# Designing a minibinder against tubulin-specific chaperone A

How can a small protein grip a surface where oily and charged side chains lie side by side? That is the problem posed by this helical site on tubulin-specific chaperone A from Pneumocystis. Burying nonpolar groups generally favors binding, but burying a charge without a partner is costly. All the structures and binding effects described here are computed, and none is measured.

Target sequence: MGLKLDFSEKQKSEMDSDDKNISSIHFSHSSGSSQAPSARELEIKIGTIKRLIRDLSVYKEELKTEEDRYLKWKEDGEDEYVLRKQKQVINECWRMIPDTERRLAYALEKLRQDQMEGKITEEDIFCVETMVKEAGIVIEHSR

Starting sequence of the 72-residue binder: NMSVKEAMMILMEARDEAKATKDVELAKETLEGAKELLEIVKQNPAKYRLAIELLNFMIEKAEELIEKIENQ

Backbone model:
């Protein structure tokens, strides 16, 4: 019957406790504070990986769609000029996929280097590992 | 009582199962669960900055999955 997430009513309003009250107490101290450089840098790297995952998924789906279209047009006896233009579309997809995979692999390697150098806090490790897993799924997904 | 990490793990497993079995109801439950957790963690965005990014991603993926299953 599906997924159940069990958050208490207290948890829903106070998840991980007193940040509302602590925020009001620290109002004057928090103005002008900057986040740690490593946390911001990690957020940017995760965002880059997310965009590359999306791009890779889109290109792989587009390739499948355009290949199916080419085969249907060829079976229907479509004009040779139209078929040649469609093959150019397919070839563009074929170029973009390896380029995107390479960029994603590079971004993942930089992230793994940060992890091995101890630059990723315990609080962030789960999210980093999740993004690495998601990227691996997309790279290994064949069309 | 469930931690944010535990909740996110459950959501990811449910999404993976929904995709593998083409179970649209489970995909919809995953979407709603991710939205619920997102509203909870947004109450402390400084602490949950990366979790918020990941949940936004999971919501996007769940919406795409539902659309794929319903359009097959």
């Amino acid at each position: 019957m599906g997924l159940k997430l069990d958050f208490s009513e207290k948890q829903k309003s106070e998840m991980d406790s007193d940040d509302k009250n602590i925020s009001s107490i620290h109002f004057s101290h928090s103005s002008g504070s900057s986040q740690a450089p490593s946390a911001r840098e990690l957020e940017i790297k995760i965002g880059t990986i997310k965009r590359l995952i999306r791009d890779l998924s889109v290109y792989k789906e587009e390739l499948k769609t355009e290949e199916d279209r080419y085969l249907k047009w060829k079976e229907d006896g479509e004009d040779e000029y139209v078929l040649r233009k469609q093959k150019q579309v397919i070839n563009e997809c074929w170029r973009m996929i390896p380029d995107t995979e390479r960029r994603l692999a590079y971004a993942l390697e930089k992230l793994r280097q940060d992890q091995m150098e101890g630059k990723i806090t315990e609080e962030d490790i789960f999210c980093v590992e999740t993004m690495v897993k998601e990227a691996g799924i997309v790279i290994e997904h064949s069309r | 009582n469930m931690s944010v990490k535990e909740a996110m793990m459950i959501l990811m497993e449910a999404r993976d199962e929904a995709k593998a079995t083409k179970d649209v109801e489970l995909a919809k439950e995953t979407l709603e669960g991710a939205k619920e957790l997102l509203e909870i963690v947004k109450q402390n965005p400084a602490k949950y900055r990366l979790a918020i990014e990941l949940l936004n991603f999971m919501i996007e993926k769940a919406e795409e999955l539902i659309e794929k299953i319903e359009n097959q």

At the start, the binder's first helix lies against target F126 and T130, and its third helix runs past target L42, E43, K50 and C127. Its first and second helices also meet the target's N-terminal stretch. Each design swaps one or two binder residues in the baseline, meaning the best design so far, and is compared with it.

1. What happens when A7→Q and M12→L are made together in the first helix? The design is predicted to bind much more tightly, and it becomes the baseline. Binder Q7 lies against target F7, as the alanine did, and binder L12 takes over methionine's contact with target T130. Binder V4 loses touch with target M15. Leucine is less flexible than methionine and may cost less to hold in place, but these similar contacts do not explain the gain, and neither swap can be credited alone.

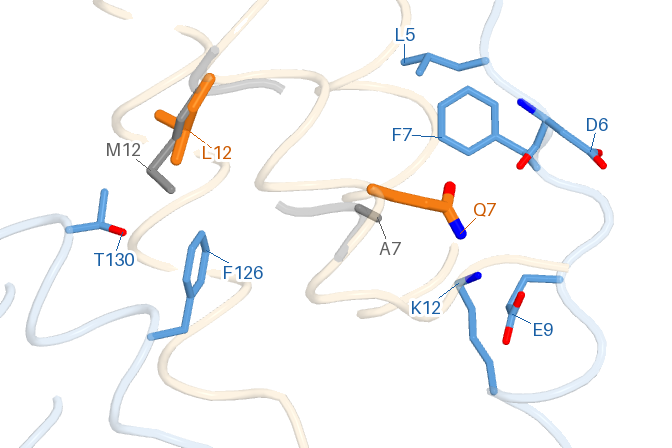
Binder swaps M12→L and A7→Q near target F7, F126 and T130, with old side chains in gray, new ones in orange and target residues in blue. Dashes in these pictures mark polar contacts in a single prediction; only those that persist from model to model count as bonds in the text.

2. How does the binder respond to L12→F with L37→Y? The predicted effect is negative. Binder F12 still meets target T130, while Y37, in the second helix, only grazes target Q11 and M15, where leucine had no lasting contact. The binder settles differently, and its D16 gains a salt bridge to target K133 but also approaches the like charge of target E134. The added bulk of either ring may be what moves it.

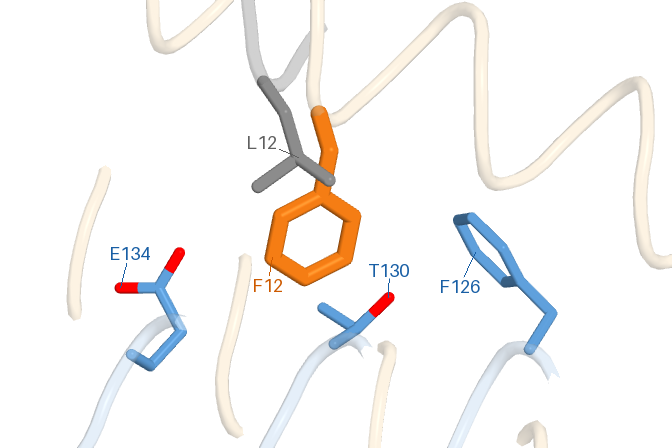
Binder swap L12→F beside target F126, T130 and E134.

3. What does L50→I do in the third helix? This swap is predicted to be harmful. Binder L50 nestles among target L42, E43, I46, D124 and C127, whereas isoleucine lets go of L42 and E43. Nearby, binder E53 loses its backbone hydrogen bond with target K50. The two isomers are about equally oily, so shape is the likely cause: isoleucine branches closer to the backbone and fills the space differently.

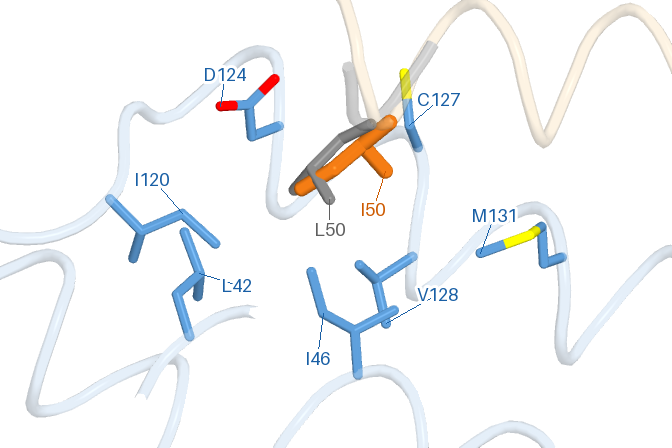
Binder swap L50→I among target L42, I46, D124 and C127.

4. Does V4→A, near the start of the first helix, make a difference? It is predicted to be harmless, with binding about unchanged, and the baseline stays. Binder V4 has no lasting contact with the target, and alanine merely brushes target Q11. Trimming this side chain appears to give up little.

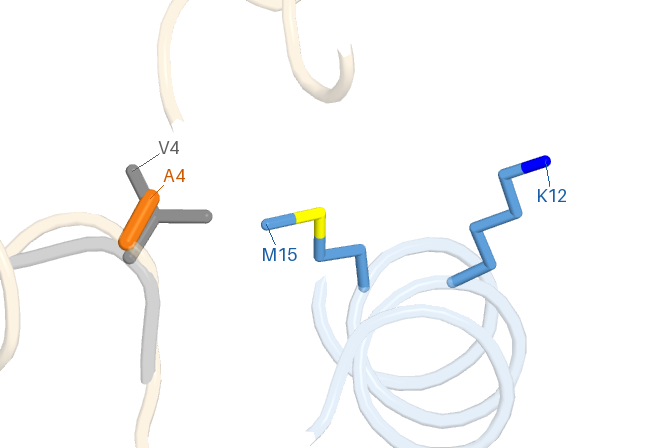
Binder swap V4→A near target K12 and M15.

5. What comes of pairing I10→M with L54→Y? The design is predicted to bind far more weakly. In the baseline, binder I10 touches target L5, and binder L54 rests against target C127 and T130. The variant cannot be placed reliably on the target, so its new contacts are unknown. A large ring with a hydroxyl group may fit poorly where leucine sat, though the methionine could also contribute.

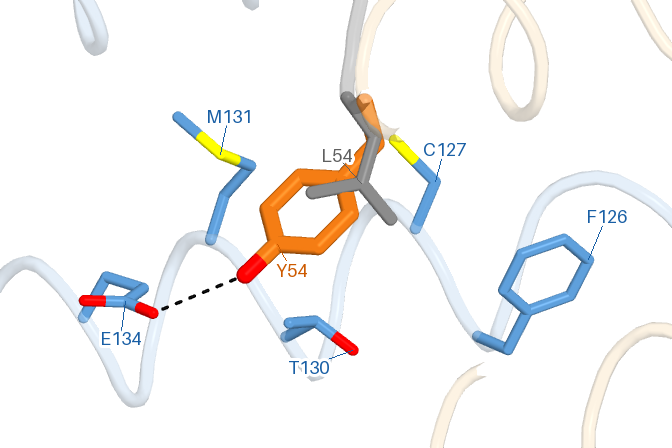
Binder swap L54→Y near target F126, C127, T130 and M131.

6. What is the effect of A14→G in the first helix? The predicted effect is neutral, and the swap is not kept. Binder A14 touches target L3, and glycine gives up that contact. Binder K47 also parts from target D19. These contacts with the target's N-terminal region seem to contribute little.

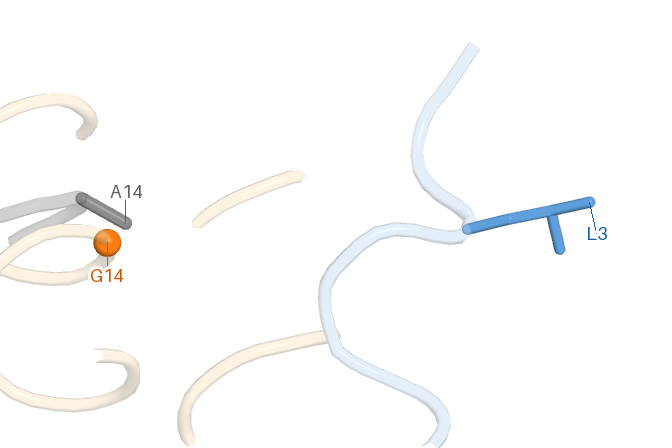
Binder swap A14→G near target L3.

7. How does E53→D fare in the third helix? It is predicted to be very harmful. Binder E53 forms a salt bridge and a backbone hydrogen bond with target K50, although it also sits near the like charge of target E43. Aspartate, shorter by one carbon, hardly reaches K50. It probably keeps the burden of a charge at the interface while losing the contact that compensated for it.

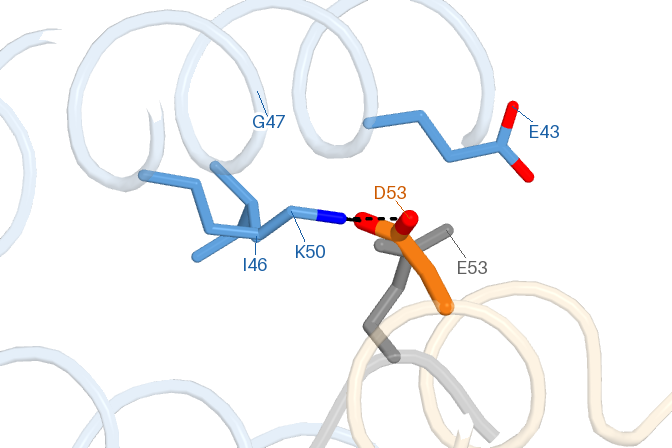
Binder swap E53→D near target E43, I46 and K50.

8. And what about L54→F on its own? The predicted effect is strongly negative. Binder F54 keeps leucine's contacts with target C127 and T130 and adds F126. Elsewhere, binder E53 loses its backbone hydrogen bond with target K50, and binder D16 comes close to the like charge of target E134. The ring may be too bulky to let the neighboring residues sit well, so touching more of the target need not mean a better fit.

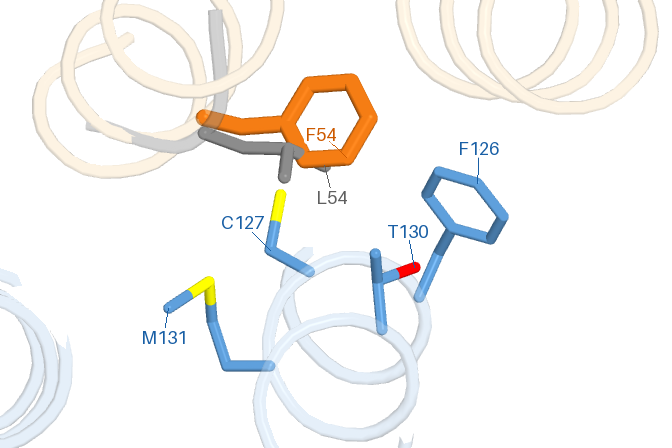
Binder swap L54→F against target F126, C127 and T130.

9. Where does I40→T together with L50→V lead? The design is predicted to bind more weakly. In the second helix, threonine drops the contact that binder I40 made with target K12. Binder V50 keeps target I46, D124 and C127 but misses L42 and E43, just as isoleucine did in design 3. That resemblance points to binder position 50, although the two swaps are not separated here.

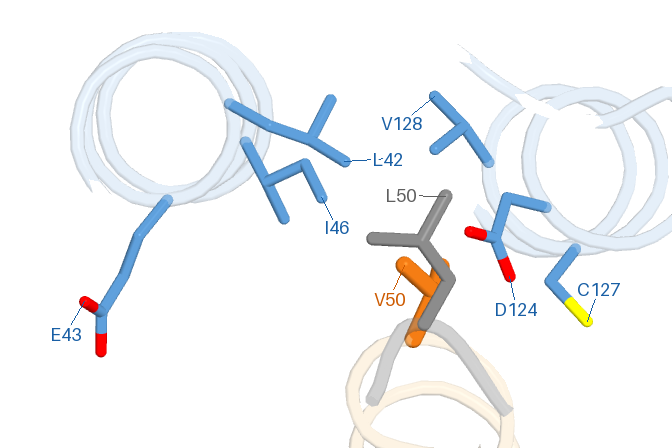
Binder swap L50→V among target L42, E43, I46, D124 and C127.

10. What follows from E53→Y? The binder is predicted to hold on far more weakly. Tyrosine lies against target E43 and gives up both of glutamate's interactions with target K50. The binder moves on the target, and its I10 leaves target L5. The swap removes a clash of like charges, but the ring seems too large to settle beside K50.

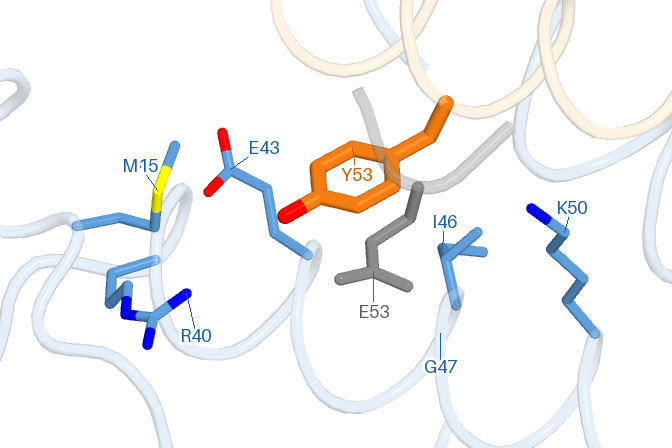
Binder swap E53→Y near target R40, E43, I46 and K50.

11. What does the interface make of L50→W? The swap is predicted to be harmful. Binder W50 keeps target D124 and C127 and picks up E123 and F126, but abandons L42, E43 and I46. Binder F57 also loses contact with target I53. Leucine spans both sides of this site, whereas tryptophan, presumably too big for the space, contacts only one.

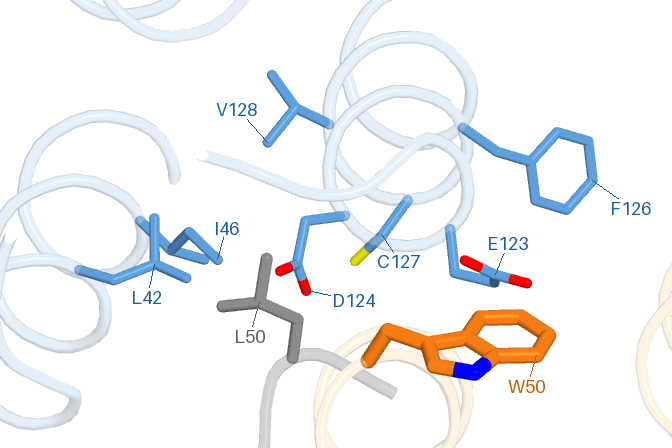
Binder swap L50→W near target L42, I46, E123, D124, F126 and C127.

12. How does E53→I turn out? It is predicted to be helpful, and this design becomes the baseline. Binder I53 sits against target I46 and K50, replacing glutamate's polar interactions and removing the like charge near target E43. Binder E60 switches its salt bridge from target R54 to K50. A plausible reading is that isoleucine covers I46 and the hydrocarbon stem of the lysine, while E60 looks after the lysine's charge. Unlike aspartate and tyrosine, it stays in firm contact with K50.

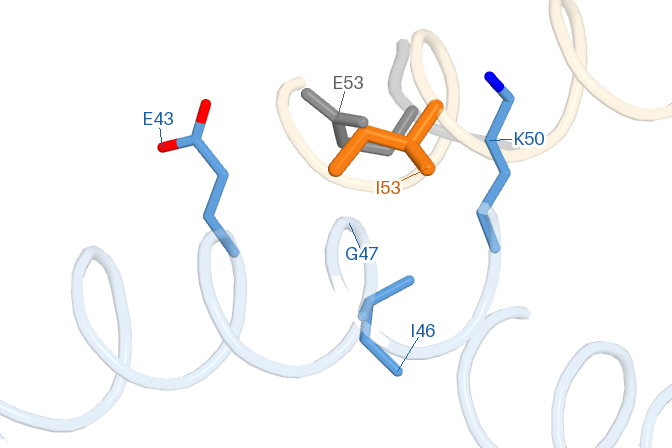
Binder swap E53→I beside target E43, I46 and K50.

13. What does A14→G do on this baseline? It is predicted to be harmless, with no clear gain either, so alanine stays. Neither residue makes a lasting contact with the target, and the only addition is binder I40 touching target F7. As in design 6, binder position 14 seems peripheral.

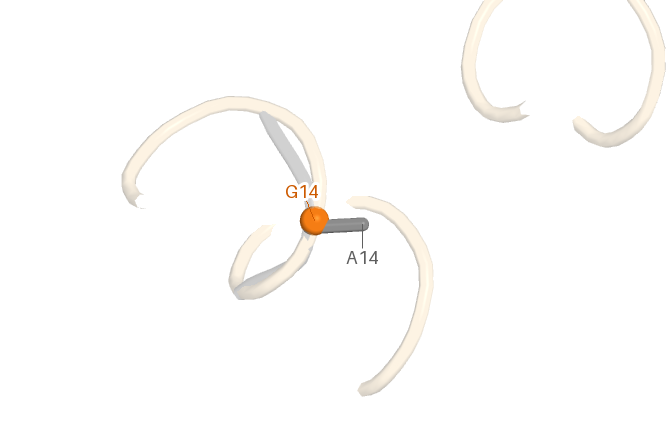
Binder swap A14→G, with the old binder overlaid on the new pose and no target residue close enough to draw.

14. What results from L12→S combined with L50→I? The predicted effect is large and negative. Binder L12 now covers target F126 and T130, but the small, polar serine keeps only F126. Binder I50 retains target L42 and E43 this time and loses I46. The binder repositions, gaining contacts with target L3 and K133 that do not make up the loss. Poorer nonpolar packing on both helices is a likely cause, though each swap's share is unknown.

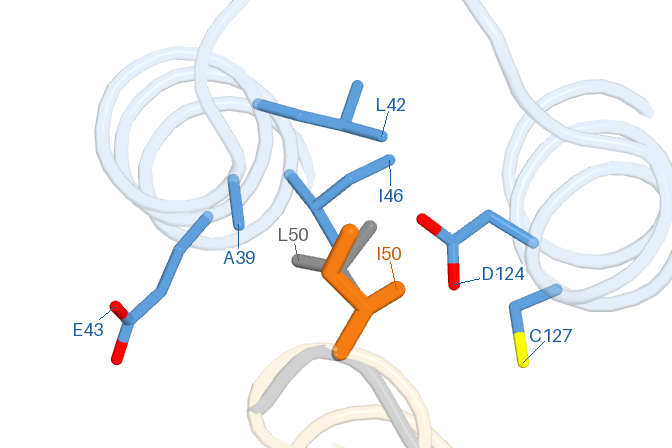
Binder swap L50→I near target L42, E43, I46 and C127, with the old binder overlaid on the new pose.

15. How do L12→F and L50→K behave together? They are predicted to be very harmful. The leucines they replace cover target F126 and T130 and the pocket between target L42, I46 and C127, and no dependable arrangement emerges for the variant. Lysine might in principle pair with target E43 or D124, but it would also bring a charge into a partly oily pocket. The phenylalanine, also present in design 2, may share the blame.

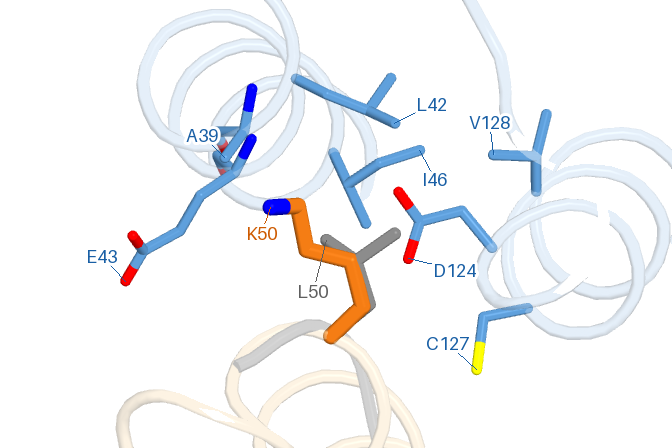
Binder swap L50→K near target L42, E43, I46 and D124, with the variant overlaid on the baseline's pose.

16. What is the outcome of D16→E with L54→F? This design is predicted to bind much more weakly. In the baseline, binder D16 only skims target K133, while binder L54 fits against target F126, C127 and T130. The variant's placement is too uncertain to give new contacts. Since L54→F alone carried a large predicted penalty in design 8, it is the likelier culprit.

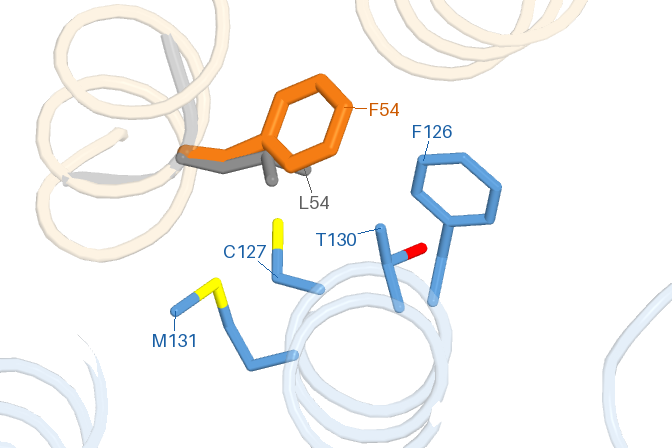
Binder swap L54→F near target F126, C127 and T130, with the variant overlaid on the baseline's pose.

17. What do M8→I and R15→K do in the first helix? Their joint predicted effect is strongly negative. Binder I8 still meets target F126, and binder K15 keeps arginine's salt bridge to target E134. The only contact lost is that of binder L54 with F126, which hardly explains so large a drop. The finer geometry of either side chain may matter, even when its partner stays the same.

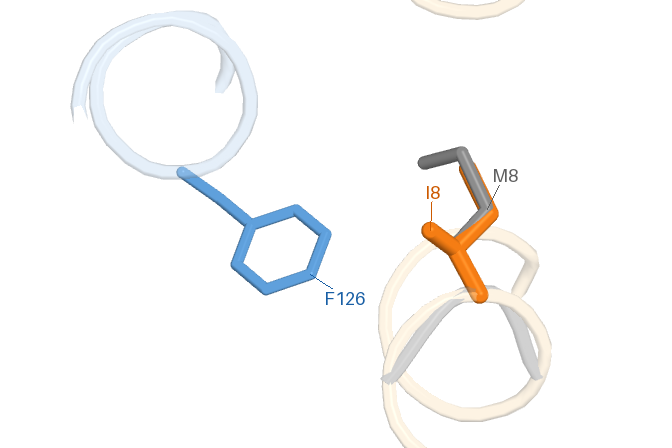
Binder swap M8→I beside target F126, with the old binder overlaid on the new pose.

18. How does L50→F fare alongside E64→Q? The pair is predicted to be very harmful. Binder F50 keeps target L42, E43, D124 and C127 but loses I46, and binder L54 slips off target F126. New salt bridges, from binder R49 to target D124 and binder E60 to target R54, do not compensate. Neither E64 nor Q64 has a lasting target contact, so suspicion falls on the ring, although it is not tested alone.

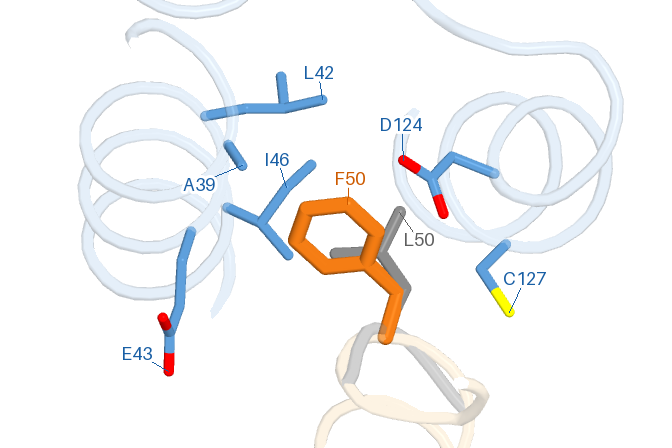
Binder swap L50→F among target L42, E43, I46, D124 and C127.

The best design overall is design 12, which carries A7→Q, M12→L and E53→I. It is predicted to bind much more tightly than the starting binder, and its interface is modelled with confidence.

Final sequence: NMSVKEQMMILLEARDEAKATKDVELAKETLEGAKELLEIVKQNPAKYRLAIILLNFMIEKAEELIEKIENQ

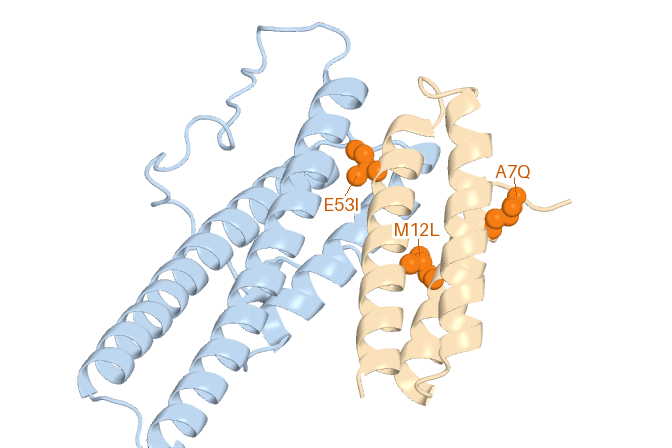
The final complex, with the target in pale blue, the binder in pale orange and the side chains that differ from the start as orange spheres.

So what does this target want from a binder? The predictions favor a nonpolar core of medium-sized side chains. Leucine suits binder position 50, where it is the only residue tried that reaches both target L42 and I46. It also suits position 54, against target F126, C127 and T130. Isoleucine at binder position 53 covers target I46 and K50, and binder F57 extends the core to target I53 and M131. From the first helix, binder K5, M8, M9 and L12 surround target F126. The favored design has L12 together with Q7, whose separate contributions are unknown.

Around this core, the modelled salt bridges join binder R15 to target E134, binder R49 to target E43, binder E60 to target K50 and binder K68 to target E61. Binder positions 4 and 14 tolerate smaller residues. The predictions argue against aromatic rings at binder positions 50, 53 and 54, branching next to the backbone at 50, and aspartate at 53. On the less direct evidence of paired swaps, they also discourage lysine at 50, serine or phenylalanine at 12, and replacing M8 and R15 together.